The surface covered by this binder was a largely helical patch of leucines, a proline and a tryptophan, bordered by lysines, a histidine and an aspartate near the N terminus. It belonged to a bacterial target, the transcriptional regulator HTH-type FeoC domain-containing protein. All the structures and binding effects described here were computed, and none was measured.

Target sequence: MDLLQVKHYLRERRIVPLKDVALHFRVDIDTVKPLLELWVNKGKARKHTGAAAGTCKGCCKCDPATLETYEWTG

Starting minibinder, 91 residues: SLRREARRKFLENLGDIKMLARKYGLSPENPSDAEILIRSYVGLVVDSPDAEYIARRLVDYVLRKGGIKSLEELAEVEIEAYVEVERELNN

Binder helix 1 laid L20, K23 and Y24 across the target's P34 and L35 region, while its N13 and D16 engaged target K42. Helix 2 and the following loop met target D2, L3, K7, W39 and K42, and E52 on helix 3 reached target H8. Each mutant was built on, and compared with, the working design, meaning the best one up to that point.

G43A, in binder helix 2, was predicted to stabilize the complex greatly. The glycine had offered only a backbone hydrogen bond to target K7. Alanine kept that bond and set its methyl group against target L3, L4 and W39. It probably filled a small hydrophobic hollow, and alanine also favors a helix more than glycine does. Binder L20 lost touch with target L3 and L35, and binder S40 lost its hydrogen bond to the L3 backbone, but the gain evidently outweighed this. The mutant became the working design.

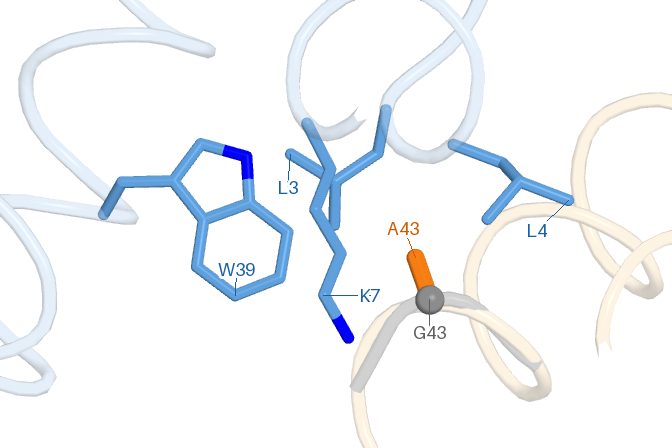
G43A beside target L3, L4, K7 and W39, with the old side chain in gray, the new one in orange and target residues in blue. Throughout, dashed lines are the polar contacts of just the one model drawn; a bond that most other predictions lack is treated as absent in the text.

K23Y+Y41Q came out ahead in the prediction, and both mutations were carried forward. On helix 1, tyrosine lay against target P34 as the lysine had, while position 41 on helix 2 made no lasting target contact with either side chain. Binder L20 recovered target L35, and binder S40 recovered its hydrogen bond to L3. Aromatic rings often sit well on proline, but the two mutations arrived together, so neither could be given the credit.

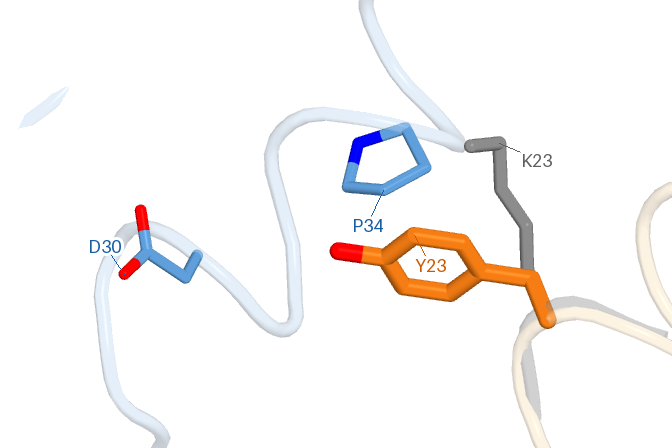
K23Y with target D30 and P34.

L20Y+S40F was predicted to destabilize the complex and was dropped. Y20 on helix 1 kept the leucine's contacts with target L35 and L38, and added both packing and a hydrogen bond to the backbone at P34. F40 on helix 2 touched target L3 and L35 but gave up the serine's hydrogen bond. Meanwhile binder D16 came away from target L38, and binder Y24 from target P34. Two large rings converging on L35 may have crowded their neighbors out of place.

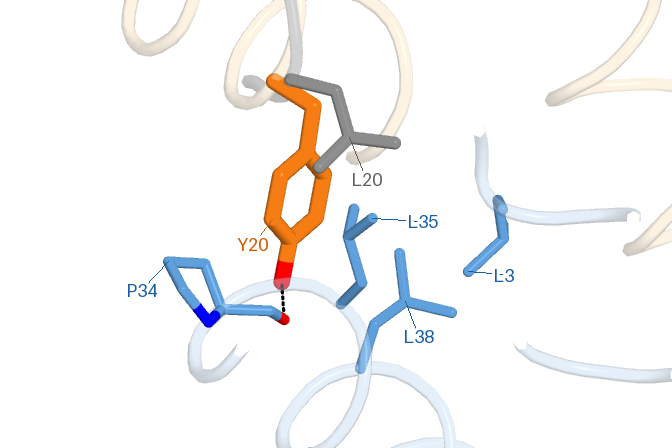
L20Y among target L3, P34, L35 and L38.

With R39V+V46Y, the design came out far behind in the prediction. R39 on binder helix 2 had formed a salt bridge with target D2, whereas valine merely rested against D2 and L4. In the following loop, Y46 hardly reached target K7, and the valine's backbone hydrogen bond to it was gone. Binder L44 picked up target L38, but binder E52 no longer packed against H8. Either lost polar link could have accounted for much of the damage.

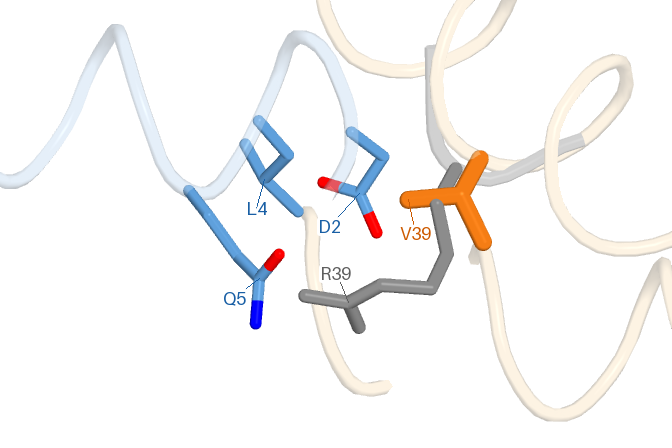
R39V near target D2, L4 and Q5.

R39I+L44V, both on helix 2, was predicted to destabilize the complex severely. Isoleucine contacted target D2 and L4 without a charge to pair with the aspartate. The shorter V44 still met target W39 and K42 but no longer reached L3, although binder L20 regained that residue. The missing salt bridge, the thinner packing and the poorer helix preference of β-branched side chains were all plausible causes, and they could not be separated.

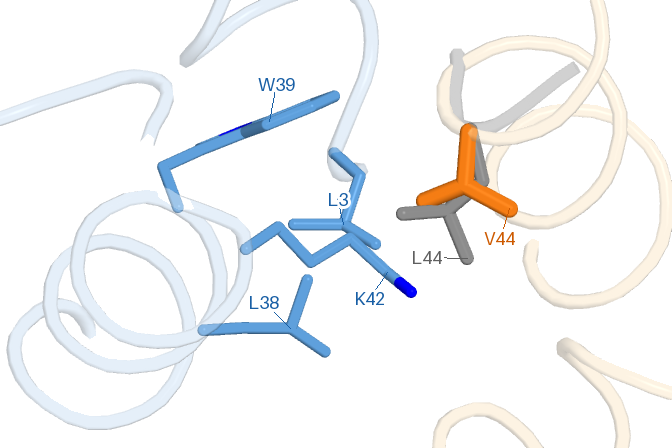
L44V with target L3, L38, W39 and K42.

Y23F left the predicted stability essentially unchanged, so tyrosine stayed. Phenylalanine covered target P34 just as tyrosine had, suggesting that the hydroxyl contributed little at this spot on helix 1.

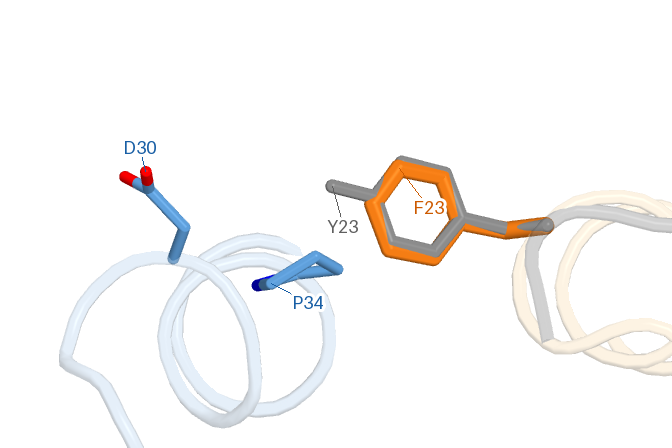
Y23F next to target D30 and P34.

The helix 3 mutation A55F fell far behind in the prediction. Alanine had only grazed target L4, and phenylalanine found no stable contact with the target at all. Binder R39 gained L4, but the binder lost the packing of Y24 on target P34 and of E52 on H8, along with the hydrogen bond from S40 to L3. Such scattered losses suggested that the ring did not fit and disturbed how the helices sat on the target.

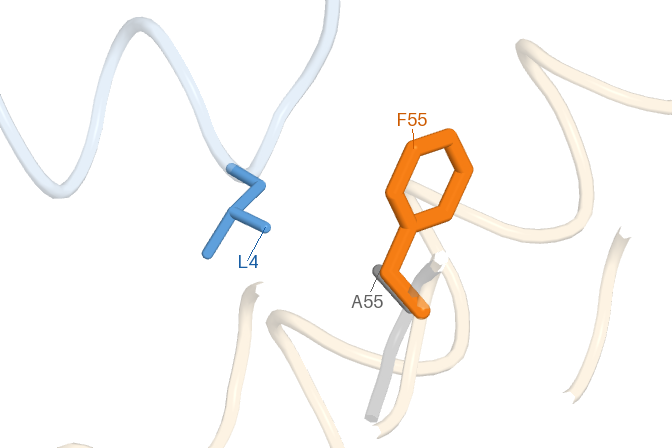
A55F and target L4.

For S32E, the prediction was about level with the working design. Neither serine nor glutamate engaged the target from this part of helix 2, so the new charge had no evident partner there. It was not kept.

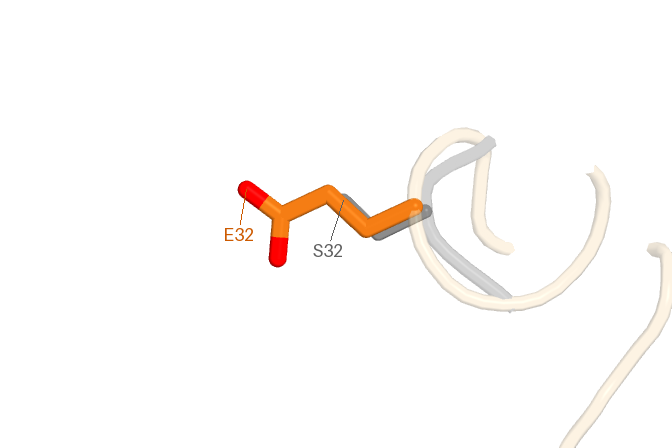
S32E, with no target residue near enough to be shown.

L44W was predicted to destabilize the complex by a wide margin. The indole retained the leucine's contacts with target L3, W39 and K42 and added L38, so the contacts alone did not explain the result. A likely reading was that leucine already filled the space beside helix 2, and that tryptophan could be accommodated only with strain.

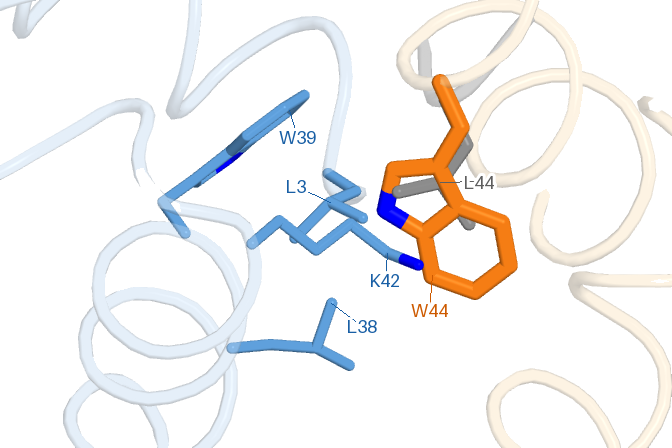
L44W among target L3, L38, W39 and K42.

Y23W came out neither ahead nor behind in the prediction and was set aside. The larger ring still lay on target P34. Binder I36 gained a contact with target D2, while binder D16 and L20 both lost L38, and the extra aromatic surface apparently brought no net benefit.

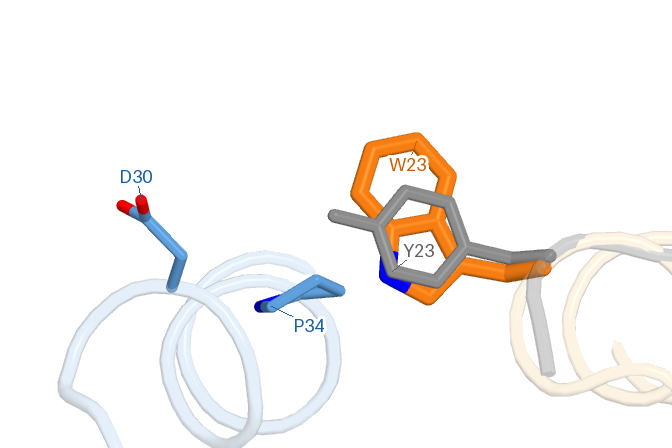
Y23W alongside target D30 and P34.

On helix 4, A81K had no appreciable effect on predicted stability. The position stayed off the interface with either residue, and the working design retained alanine.

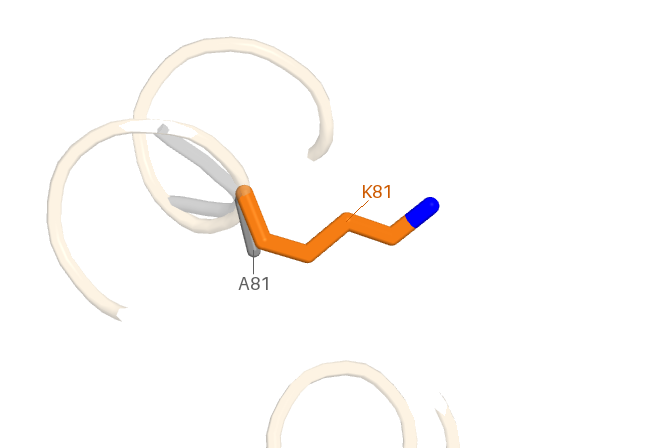
A81K, with no target residue in drawing range.

G15E+L63F finished roughly even in the prediction and was not adopted. Neither position, on helices 1 and 3 respectively, held a contact with the target before or after. Binder D16 slipped off target L38, with no apparent net cost.

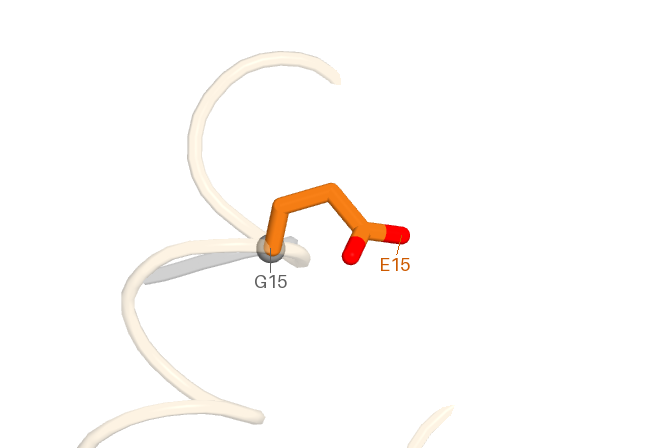
G15E, with no target residue close enough to appear.

D16W was predicted neither to stabilize nor to destabilize the complex. The aspartate on helix 1 had touched target L38 and formed a salt bridge with K42. Tryptophan gave up the charge pair and spread over target L38, N41 and K42. The broader packing may have compensated, or the salt bridge may have been worth little to begin with.

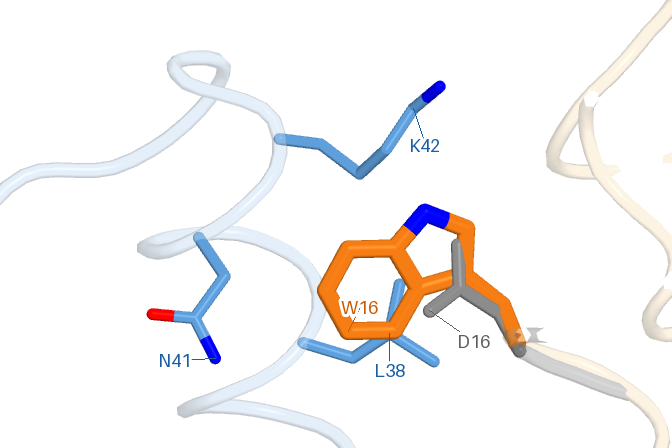
D16W with target L38, N41 and K42.

The prediction for D16E also showed little change, and aspartate remained. Glutamate preserved the salt bridge to target K42 and the contact with L38, and its longer chain packed against K42 as well. The position seemed tolerant of quite different side chains.

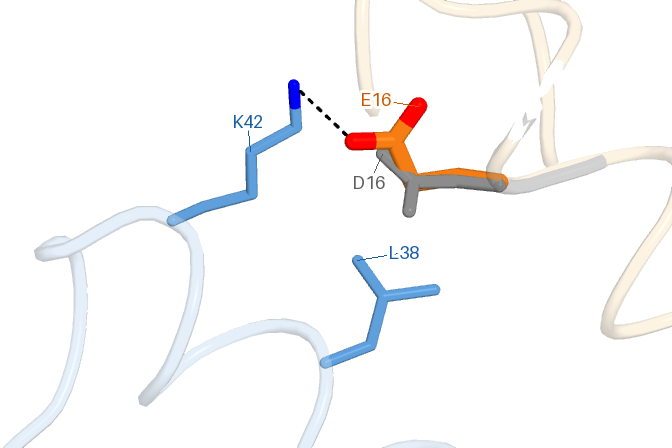
D16E beside target L38 and K42.

P49E+D60E came out on a par with the working design in the prediction and went no further. Position 49 lay in the loop before helix 3 and position 60 within that helix, and neither the old residues nor the glutamates made a persistent target contact.

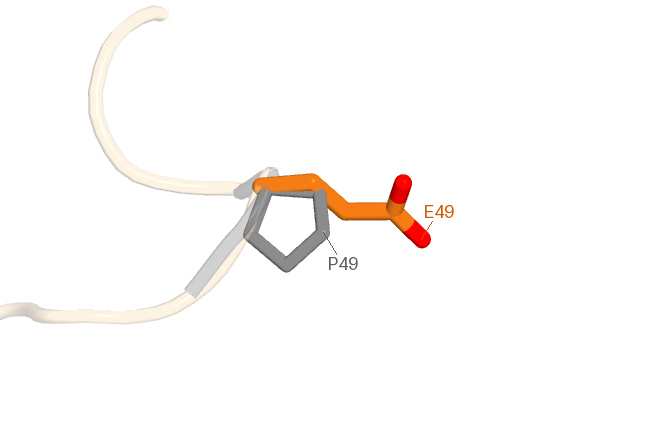
P49E, with no target residue near enough to draw.

R39W+V46R was predicted to destabilize the complex strongly. Tryptophan lay against target D2 and L4 but could not replace the salt bridge. This time the loop kept its backbone hydrogen bond to target K7, although R46 placed a positive charge near that lysine. Every mutant lacking binder R39 had fared much worse, which pointed to its pairing with D2. Each had also carried a second mutation, however, so this remained an inference.

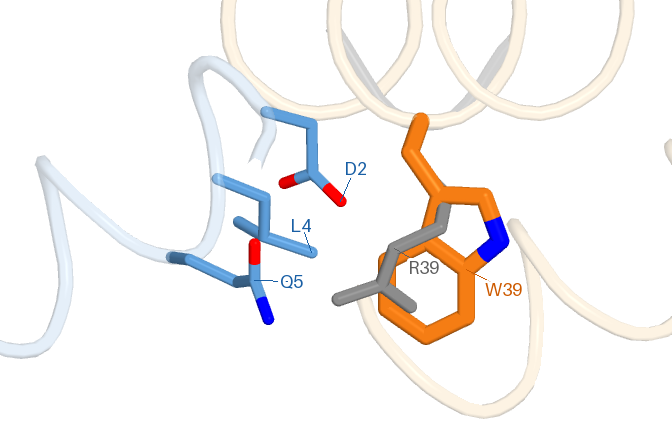
R39W with target D2, L4 and Q5.

S40A made no real difference to predicted stability, and serine was retained. Alanine on helix 2 still touched target L3 but could not donate the side-chain hydrogen bond to its backbone, and binder R39 gained a contact with L4. That hydrogen bond therefore looked dispensable, at least with a small residue in place.

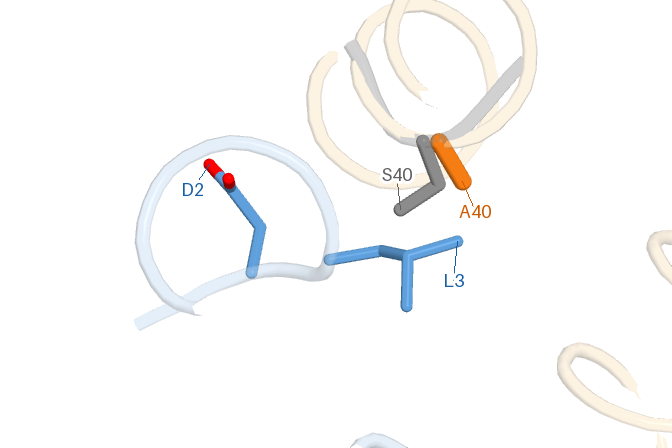
S40A next to target D2 and L3.

Y23V+A51I came out about even in the prediction and was not taken up. Valine maintained the contact with target P34, and I51 on helix 3 settled against target L4, which alanine had only brushed. Binder I36 gained target D2, while binder D47 lost its salt bridge to K7. Gains and losses may have cancelled, but the result gave no reason to think that position 23 required an aromatic ring.

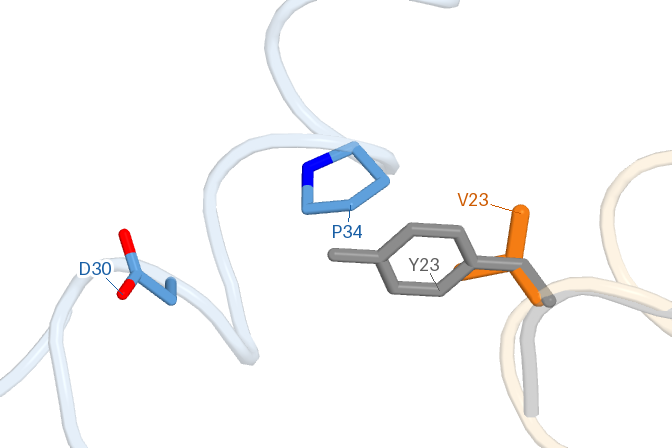
Y23V near target D30 and P34.

The best design overall was G43A+K23Y+Y41Q. It came out far ahead of the starting binder in the prediction, with a confidently modelled interface.

Final sequence: SLRREARRKFLENLGDIKMLARYYGLSPENPSDAEILIRSQVALVVDSPDAEYIARRLVDYVLRKGGIKSLEELAEVEIEAYVEVERELNN

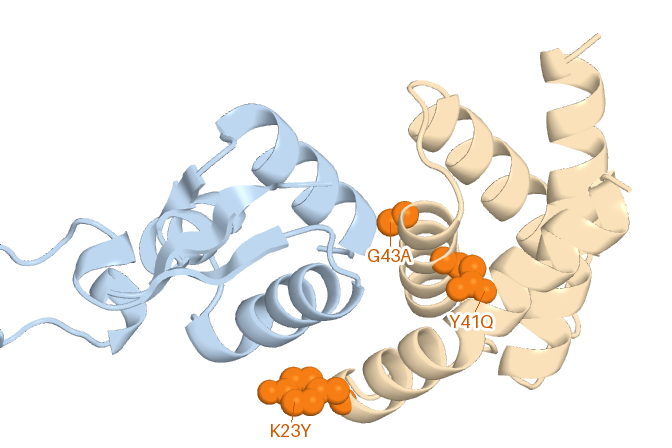
The whole final complex, with the target in pale blue, the binder in pale orange and the side chains changed by G43A+K23Y+Y41Q as orange spheres.

Taken together, the predictions favored a close fit of modest hydrophobic side chains along binder helix 2. Alanine at 43, against target L3, L4 and W39, was the only gain traced to a single mutation. Beside it they favored leucine at 44, spanning target L3, W39 and K42, and a small residue, serine or alanine, at 40. On helix 1, L20 and Y24 covered the target's stretch from T31 to L38, while position 23 served about equally well on P34 as tyrosine, phenylalanine or tryptophan.

Around that center, the favored binder kept its polar partners: R39 for target D2, the backbones of 43 and 46 for target K7, D47 for target K7 and K44, E52 for target H8, and N13 and the more forgiving D16 for target K42. The predictions argued against bulky aromatics at binder 44 or 55, or at 20 and 40 together, and against the combinations that removed R39. Mutants confined to positions away from the target offered no predicted gain.